# Side-chain replacements in an antibody Fv against a DUF4242 protein

The target was a bacterial DUF4242 domain-containing protein.

Target sequence: MPRYLIERDLPGAANLTTEDLAKIARTSNDAVASLGVPYTWVTSYVAGDKIYCVHEAQDAETIREHARRGGFPCTLVAEVTNEFGPQTADLMPAR

Starting binder, with VH and VL each numbered sequentially: VH: EVQLVQSGAEVKKPGESLKISCKGSGYSSVFEFIGWVRQMPGKGLEWMGIINPYIGAKRYSPSFQGQVTISADKSITTAYLQWSSLKASDTAMYYCARIEFANPGYDLHLWGQGTLVTVSS VL: DIVMTQTPLSSPVTLGQPASISCRSSQSLLLSDGINFLSWLQQRPGQPPRLLIYEGSNRASGVPDRFSGSGAGTDFTLKISRVEAEDVGVYYCMQDYGWLITFGGGTKVEIK

Predicted structure:
Amino acid sequence: MPRYLIERDLPGAANLTTEDLAKIARTSNDAVASLGVPYTWVTSYVAGDKIYCVHEAQDAETIREHARRGGFPCTLVAEVTNEFGPQTADLMPAR
Amino acid sequence: EVQLVQSGAEVKKPGESLKISCKGSGYSSVFEFIGWVRQMPGKGLEWMGIINPYIGAKRYSPSFQGQVTISADKSITTAYLQWSSLKASDTAMYYCARIEFANPGYDLHLWGQGTLVTVSS
Amino acid sequence: DIVMTQTPLSSPVTLGQPASISCRSSQSLLLSDGINFLSWLQQRPGQPPRLLIYEGSNRASGVPDRFSGSGAGTDFTLKISRVEAEDVGVYYCMQDYGWLITFGGGTKVEIK
């Protein structure tokens, strides 16, 4: 399934407590279950006034439907086309 | 059906303080905001700012920063708009509106009935 | 701040005839996933505003299909195909990309 990066604008997100995040996660898991289609919530990051989520779904419309059911802001939905990190440097061939 | 109920009309003199209220139901989500809108007599709508009653975070439109105080008490599901010293130019209708992310963006689908504030000497 | 400019200021119309209202934003409201963060509000005399159109063209719940929104990016239009007496009021466009909402100046629709 395609992987998506989602941006959510939430003023005050940096002040969310662990209890708040647990409630959000419960709402998200319920929304996933309600979709009736394959859907994976991979992880989420809270940074400043933003929440950045990584989900896997068949298309961006399914990502937006998850957001509607959970009541989540959804200001960017972008398909992840590549991932790279420190280990990617090891893929360079010898001269 | 969820409704926003605002406090009653106010008649005040310049220099007096005022706190008006907007009572909703169920600030149960961290994604719910209350916004405040001013409408001066015969004029259009002006965005004043928002508050998240659950988190306590608030943001002001630049022209209203330092002019009013937005606050909330989530235990009684109420948001407030407050002036420390009213001016005649504060005469207006004041609306609250609730933001829920049923759609992308900060749409304003639920509005209070308005509170008319009249400031005259 | 994103500046929203509405025209006309006033739109007197004959009952049963169409009305058209224009809104222009100072920057594009079309974001990378094709969503336009533009809404239209209706304010009937003596009433609070109500949401009419969201995302440029989607009617809110309970809004008659004689109301339609169109446009993208910086230029948007609200049309009423056949104006009825209950449509009298002031119409506002608004951008709602983030928490700092801005409104157009309003367009008064009235029966002549």

All structures and outcomes were computed, and none was confirmed by experiment.

## VH tyrosine 54 to asparagine and VH arginine 59 to phenylalanine

In CDR-H2, VH Tyr54 hydrogen-bonded to target Asp20 and Lys23, while VH Arg59 lay against target Pro11 and formed a salt bridge with Asp49. With both replaced, the binder was predicted to hold the target far less firmly. No reliable pose emerged, so the loss of these polar pairings was only a possible cause.

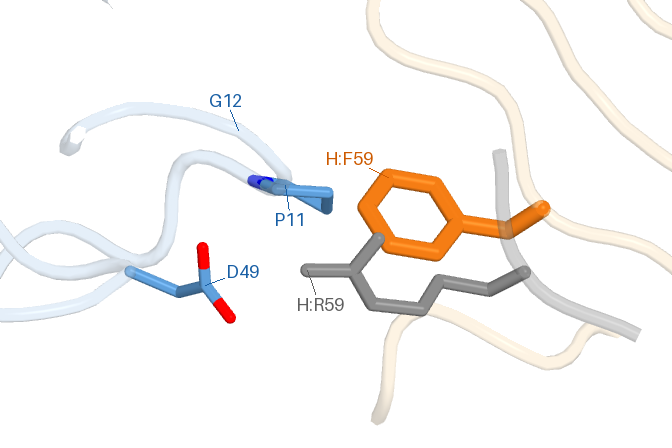
VH arginine 59 to phenylalanine near target Pro11, Gly12 and Asp49, with the old side chain gray, the new one orange and target residues blue. The close-ups each come from a single predicted structure, whose polar contacts are dashed; the description keeps to bonds found in a majority of the models.

## VH arginine 59 to lysine and VH phenylalanine 101 to serine

VH Arg59 paired with target Asp49, and VH Phe101 in CDR-H3 covered target Gly71, Phe72 and Pro73. The computed verdict on this variant was worse. It could not be placed confidently. Lysine kept the charge whereas serine gave up a broad nonpolar face, but either could have mattered.

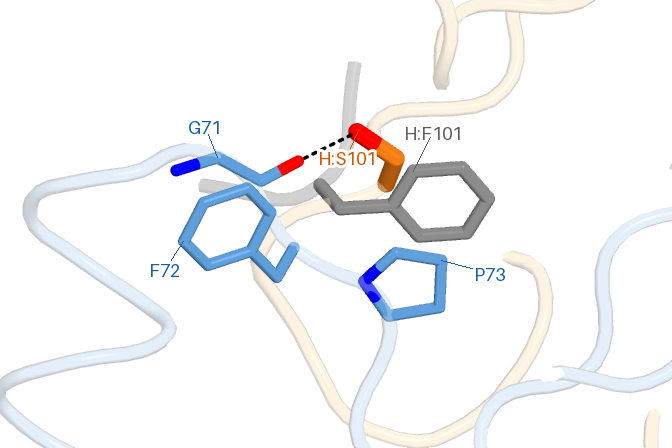
VH phenylalanine 101 to serine beside target Gly71, Phe72 and Pro73.

## VH phenylalanine 33 to leucine and VL leucine 31 to glutamine

VH Phe33 in CDR-H1 rested on target Leu10 and Pro11, and VL Leu31 in CDR-L1 grazed target Thr75. When these replacements went in, predicted affinity rose, and both were carried forward. VH Leu33 only brushed Leu10, and VL Gln31 only brushed Thr75, so the contacts did not explain the gain.

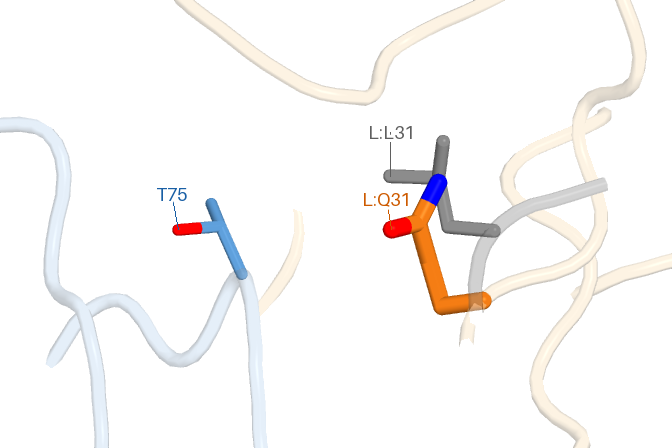
VL leucine 31 to glutamine beside target Thr75.

## VL phenylalanine 37 to tryptophan and VL glycine 98 to tyrosine

VL Phe37 in CDR-L1 lay against target Thr75, and VL Gly98 in CDR-L3 just reached target Asp9. With the replacements introduced, modelled affinity fell far below that of the best design so far. The pose was uncertain, though two enlarged residues may have crowded the interface.

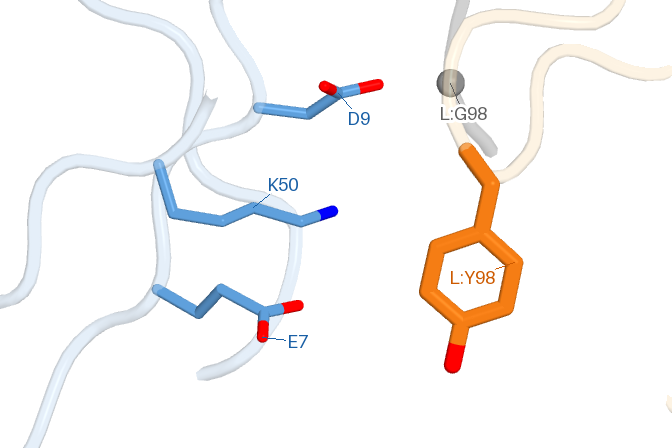
VL glycine 98 to tyrosine, overlaid on the earlier design's pose near target Glu7, Asp9 and Lys50.

## VH phenylalanine 31 to tyrosine and VH alanine 57 to valine

VH Phe31 in CDR-H1 sat among target Leu10, Ile24, Ile51, Phe72 and Pro73, while VH Ala57 in CDR-H2 skimmed target Pro11 and Gly12. For this pair, the model expected binding to fall sharply. VH Tyr31 exchanged Ile51 for target Gly71, and VH Val57 met target Gly12 and Asn15. A hydroxyl was probably costly to bury in so hydrophobic a pocket, although valine may have contributed.

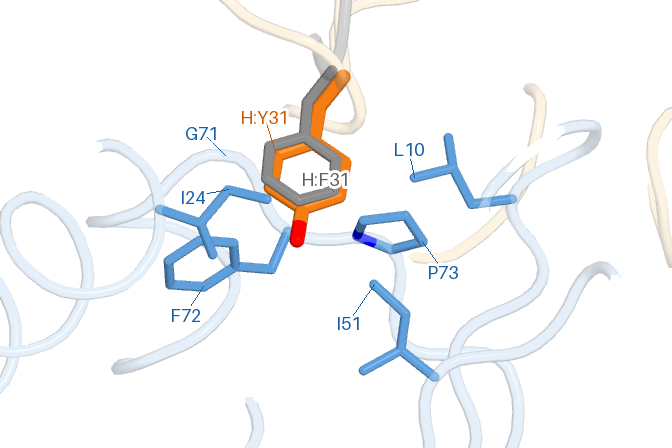
VH phenylalanine 31 to tyrosine among target Leu10, Ile24, Ile51, Phe72 and Pro73.

## VH phenylalanine 31 to leucine and VL isoleucine 35 to glutamate

VH Phe31 filled that pocket, and VL Ile35 in CDR-L1 leaned on target Arg64. With these replacements, the modelled binder held the target much less firmly. VH Leu31 missed target Ile51 and Pro73, VL Glu35 scarcely reached Arg64 despite its opposite charge, and VH Tyr54 lost target Asp20. Poorer packing at either replaced site could have accounted for the decline.

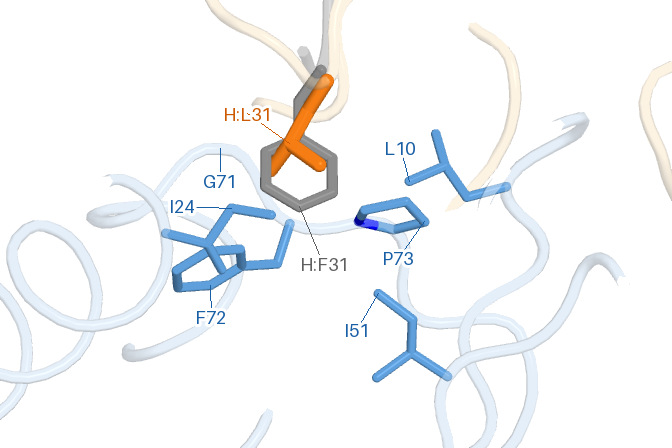
VH phenylalanine 31 to leucine among target Leu10, Ile24, Ile51, Phe72 and Pro73.

## VL aspartate 33 to glutamate and VL tyrosine 97 to phenylalanine

VL Asp33 in CDR-L1 formed a salt bridge with target Arg64 and touched Val77, while VL Tyr97 in CDR-L3 hydrogen-bonded to target Glu7. The prediction came out worse. VL Glu33 kept Val77 but lost the bridge, and VL Phe97 made no lasting contact. These polar pairings apparently depended on an acid of the proper length and on the tyrosine hydroxyl.

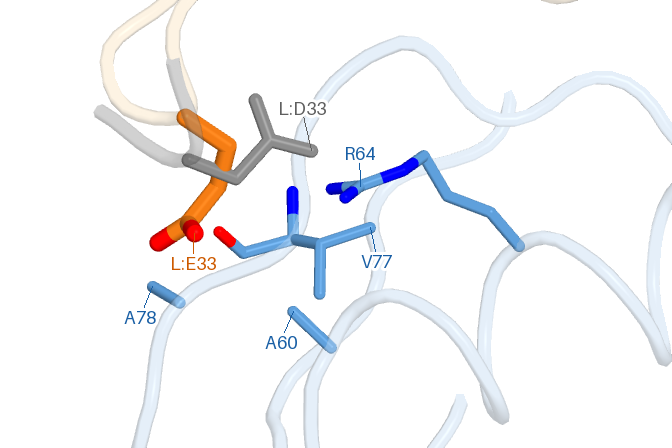
VL aspartate 33 to glutamate near target Arg64 and Val77.

## VH phenylalanine 31 to tryptophan and VH alanine 102 to tryptophan

VH Phe31 occupied the hydrophobic pocket, and VH Ala102 in CDR-H3 grazed target Arg68. When both tryptophans were put in, predicted affinity dropped steeply. The model found no dependable pose, and either indole may have been too bulky.

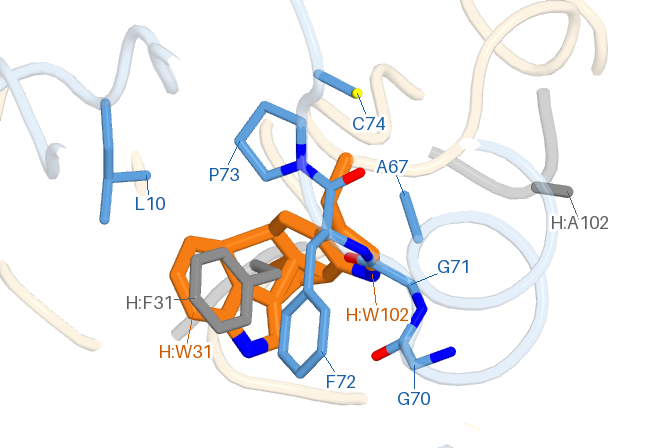
VH phenylalanine 31 and alanine 102 to tryptophan, overlaid on the earlier design's pose near target Leu10, Ala67, Phe72 and Pro73.

## VH proline 104 to valine and VL leucine 100 to threonine

VH Pro104 in CDR-H3 nestled against target Ala67, Arg68 and Cys74, sharing a backbone hydrogen bond with Cys74. VL Leu100 in CDR-L3 had no stable target contact. With the pair introduced, computed affinity fell. VH Val104 retained only the packing against Cys74, suggesting that proline's ring had shaped the loop for backbone pairing.

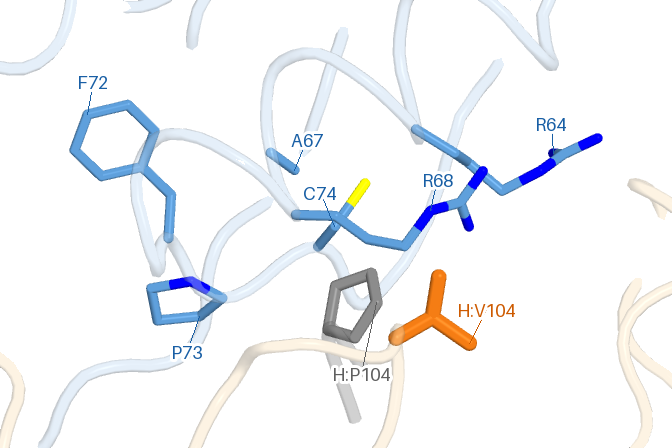
VH proline 104 to valine near target Ala67, Arg68 and Cys74.

## VH phenylalanine 101 to valine and VL aspartate 33 to lysine

VH Phe101 covered the target's Gly71 to Pro73 loop, and VL Asp33 paired with target Arg64. Here the model expected much weaker binding. No trustworthy pose was available, but a smaller nonpolar surface and a positive charge facing arginine were both plausible penalties.

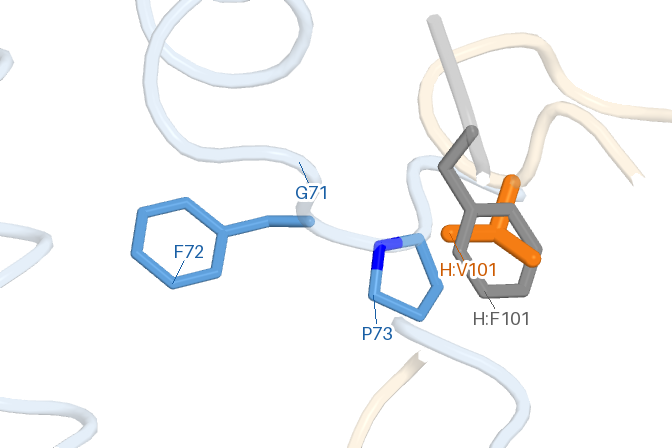
VH phenylalanine 101 to valine beside target Gly71, Phe72 and Pro73.

## VH proline 104 to methionine and VH tyrosine 106 to leucine

Within CDR-H3, VH Pro104 paired with the backbone of target Cys74, while VH Tyr106 lay on target Asp9 and hydrogen-bonded to its backbone. With both replaced, the binder's predicted hold was less firm. VH Met104 touched target Arg64 and Cys74 without the backbone bond, and VH Leu106 found no regular partner. Either lost bond could have contributed.

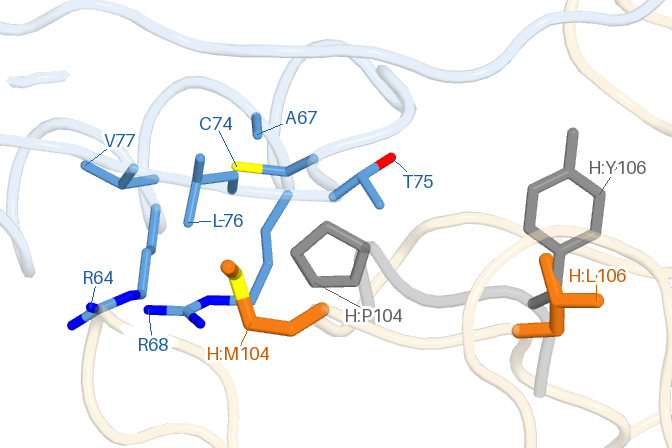
VH proline 104 to methionine and tyrosine 106 to leucine, with target Arg64, Ala67, Arg68 and Cys74.

## VH valine 30 to proline and VH isoleucine 55 to valine

VH Val30 in CDR-H1 touched target Leu16 and Ile24, and VH Ile55 in CDR-H2 touched target Gly12 and Leu16. The computed verdict was better, and this variant became the best design so far. VH Pro30 kept the same partners, VH Val55 met target Gly12 and Asn15, and VH Asn52 gained a hydrogen bond to the backbone of target Pro11. A stiffer CDR-H1, a trimmer CDR-H2 or both may have improved the seating.

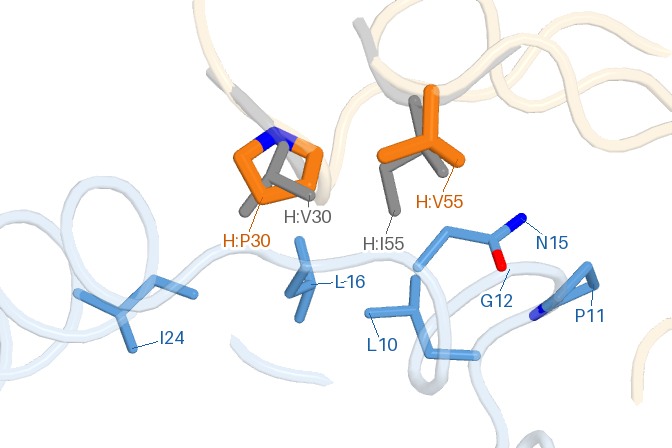
VH valine 30 to proline and isoleucine 55 to valine near target Gly12, Asn15, Leu16 and Ile24.

## VH phenylalanine 101 to histidine and VH alanine 102 to lysine

VH Phe101 now rested on target Phe72 and Pro73, and VH Ala102 skimmed target Arg68. When these replacements were made, predicted affinity fell sharply. VH His101 still covered that loop, and VH Lys102 only grazed Arg68. Lost contacts therefore offered no explanation, but the more polar ring may have suited this nonpolar patch poorly.

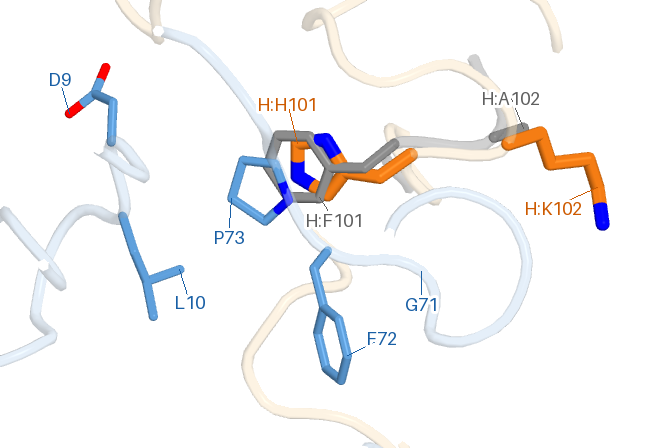
VH phenylalanine 101 to histidine and alanine 102 to lysine near target Gly71, Phe72 and Pro73.

## VH alanine 102 to lysine and VL tryptophan 99 to serine

VH Ala102 lightly touched target Arg68. VL Trp99 in CDR-L3 lay on target Pro11 and hydrogen-bonded through its own backbone to Asp9. With the replacements introduced, modelled affinity held roughly steady, and neither was kept.

VH Lys102 met target Gly71, while VL Ser99 hardly reached Asp9. VH Tyr106 also lost Asp9, but VH Arg59 gained a salt bridge to it, perhaps in compensation. The tolerance of lysine here pointed toward histidine as the previous variant's liability.

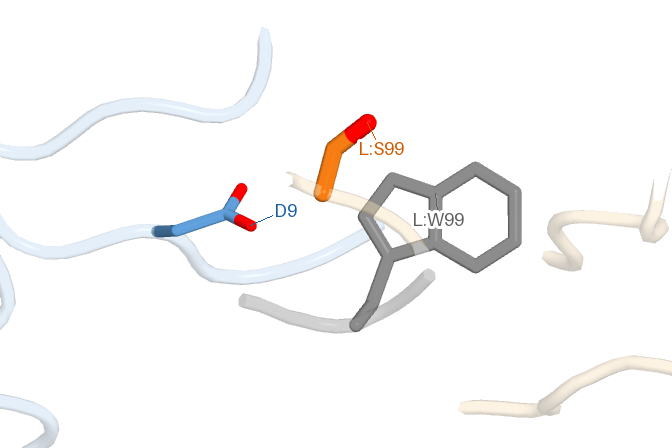
VL tryptophan 99 to serine near target Asp9, with the old binder overlaid on the new pose.

## VH proline 30 to isoleucine and VH tyrosine 106 to histidine

VH Pro30 contacted target Leu16 and Ile24, and VH Tyr106 engaged target Asp9. For this variant, the model expected a large fall in binding. VH Ile30 kept only Ile24, and VH His106 made no persistent contact. VH Phe101 and Pro104 also lost some packing, suggesting a disturbance beyond the replaced sites.

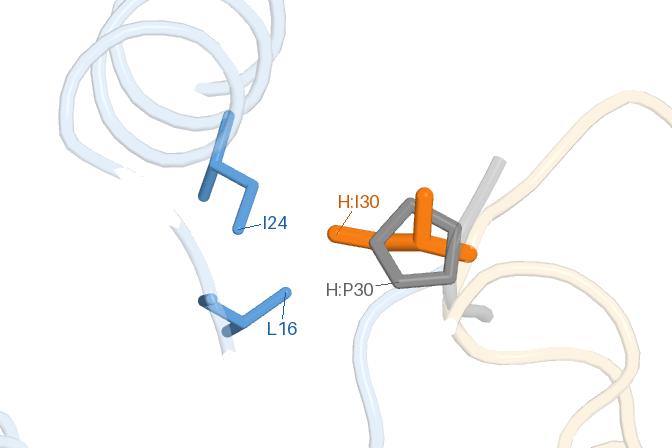
VH proline 30 to isoleucine beside target Leu16 and Ile24.

## VH tyrosine 54 to phenylalanine and VH tyrosine 106 to histidine

VH Tyr54 hydrogen-bonded to target Asp20, and VH Tyr106 to the backbone of target Asp9. With both tyrosines replaced, the binder was predicted to grip far less firmly. VH Phe54 lay against target Leu16 and Asp20 but lacked the bonding hydroxyl, and VH His106 again made no lasting contact. Histidine's presence in both steep declines made it suspect, without isolating it.

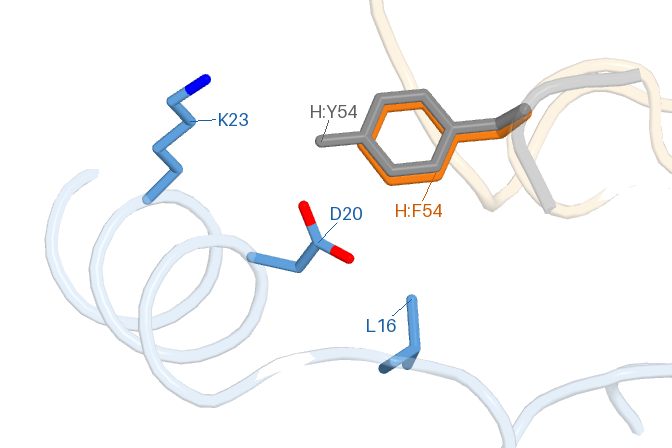
VH tyrosine 54 to phenylalanine near target Leu16, Asp20 and Lys23.

## VL phenylalanine 37 to threonine and VL tryptophan 99 to lysine

VL Phe37 rested on target Thr75, and VL Trp99 engaged target Asp9 and Pro11. The predicted result was worse. Neither new residue kept a stable contact, and VH Arg59 again took over Asp9 from VH Tyr106. Since serine had been tolerated at VL 99, the lost phenylalanine or the added charge seemed likelier causes than the missing tryptophan.

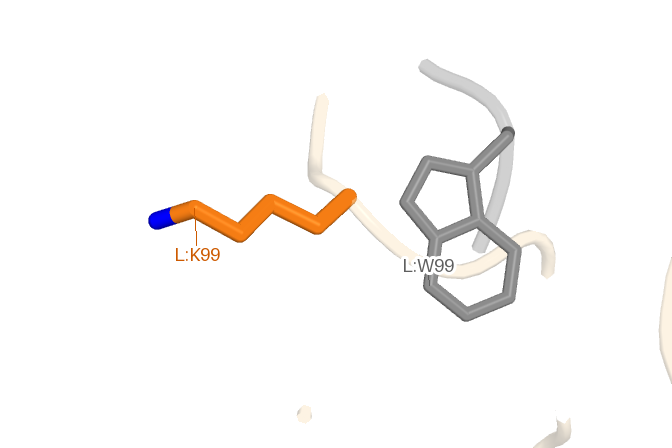
VL tryptophan 99 to lysine, with the old binder overlaid on the new pose and no target residue near enough to draw.

## VH isoleucine 50 to glutamate and VL phenylalanine 37 to threonine

VH Ile50 in CDR-H2 brushed target Pro11, and VL Phe37 covered target Thr75. When this pair went in, computed affinity fell steeply. VH Glu50 still only brushed Pro11, VL Thr37 lost Thr75, and VH Arg59 switched from target Asp49 to Asp9. An added acid near these aspartates may have compounded the lost aromatic packing.

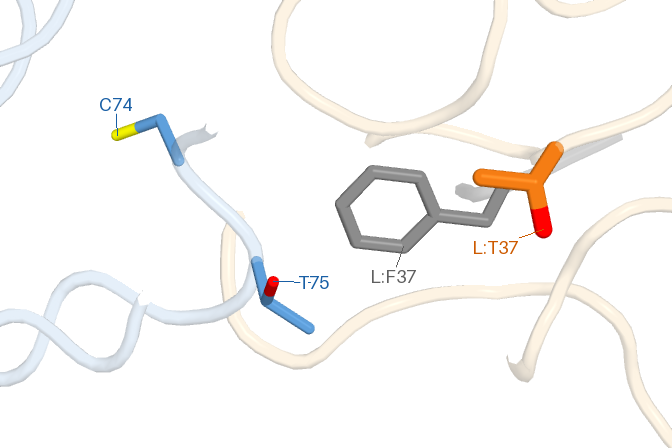
VL phenylalanine 37 to threonine near target Cys74 and Thr75.

## The resulting design and the target's preferences

The best design overall combined VH phenylalanine 33 to leucine and VL leucine 31 to glutamine with VH valine 30 to proline and VH isoleucine 55 to valine. It was predicted to bind far better than the starting binder, through a confidently modelled interface.

Final sequence: VH: EVQLVQSGAEVKKPGESLKISCKGSGYSSPFELIGWVRQMPGKGLEWMGIINPYVGAKRYSPSFQGQVTISADKSITTAYLQWSSLKASDTAMYYCARIEFANPGYDLHLWGQGTLVTVSS VL: DIVMTQTPLSSPVTLGQPASISCRSSQSLLQSDGINFLSWLQQRPGQPPRLLIYEGSNRASGVPDRFSGSGAGTDFTLKISRVEAEDVGVYYCMQDYGWLITFGGGTKVEIK

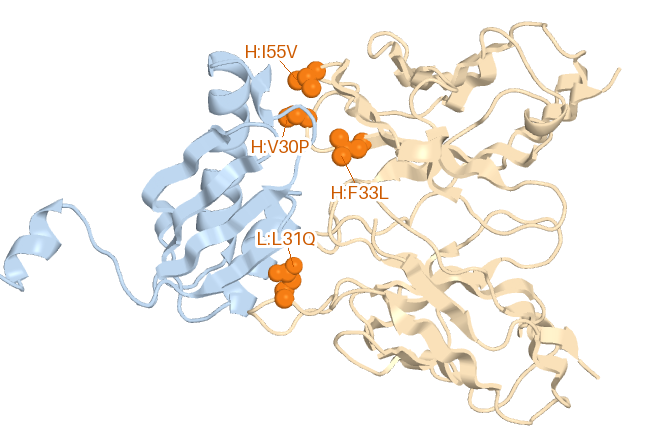
The whole final complex, with the target pale blue, the binder pale orange and side chains that differ from the start as orange spheres.

Because replacements came in pairs, preferences at single positions remained inferences. The predictions favored phenylalanine at VH 31 and VH 101 for the hydrophobic surface around target Phe72 and Pro73, and at VL 37 over target Thr75. They favored proline at VH 104 for backbone pairing with target Cys74, and compact nonpolar residues at VH 30, 33 and 55.

Around this core, they favored tyrosines at VH 54 and VH 106 for hydrogen bonds to target Asp20 and Asp9, with salt bridges from VH Arg59 to target Asp49 and from VL Asp33 to target Arg64. In the final model, VH Asn52, VL Gln31 and VL Ser32 added hydrogen bonds to the target's backbone.

The predictions disfavored resizing the core phenylalanines or making them polar, adding large rings at VL 98 or VH 102, lengthening or reversing the charge of VL Asp33, and placing acids at VH 50 or VL 35.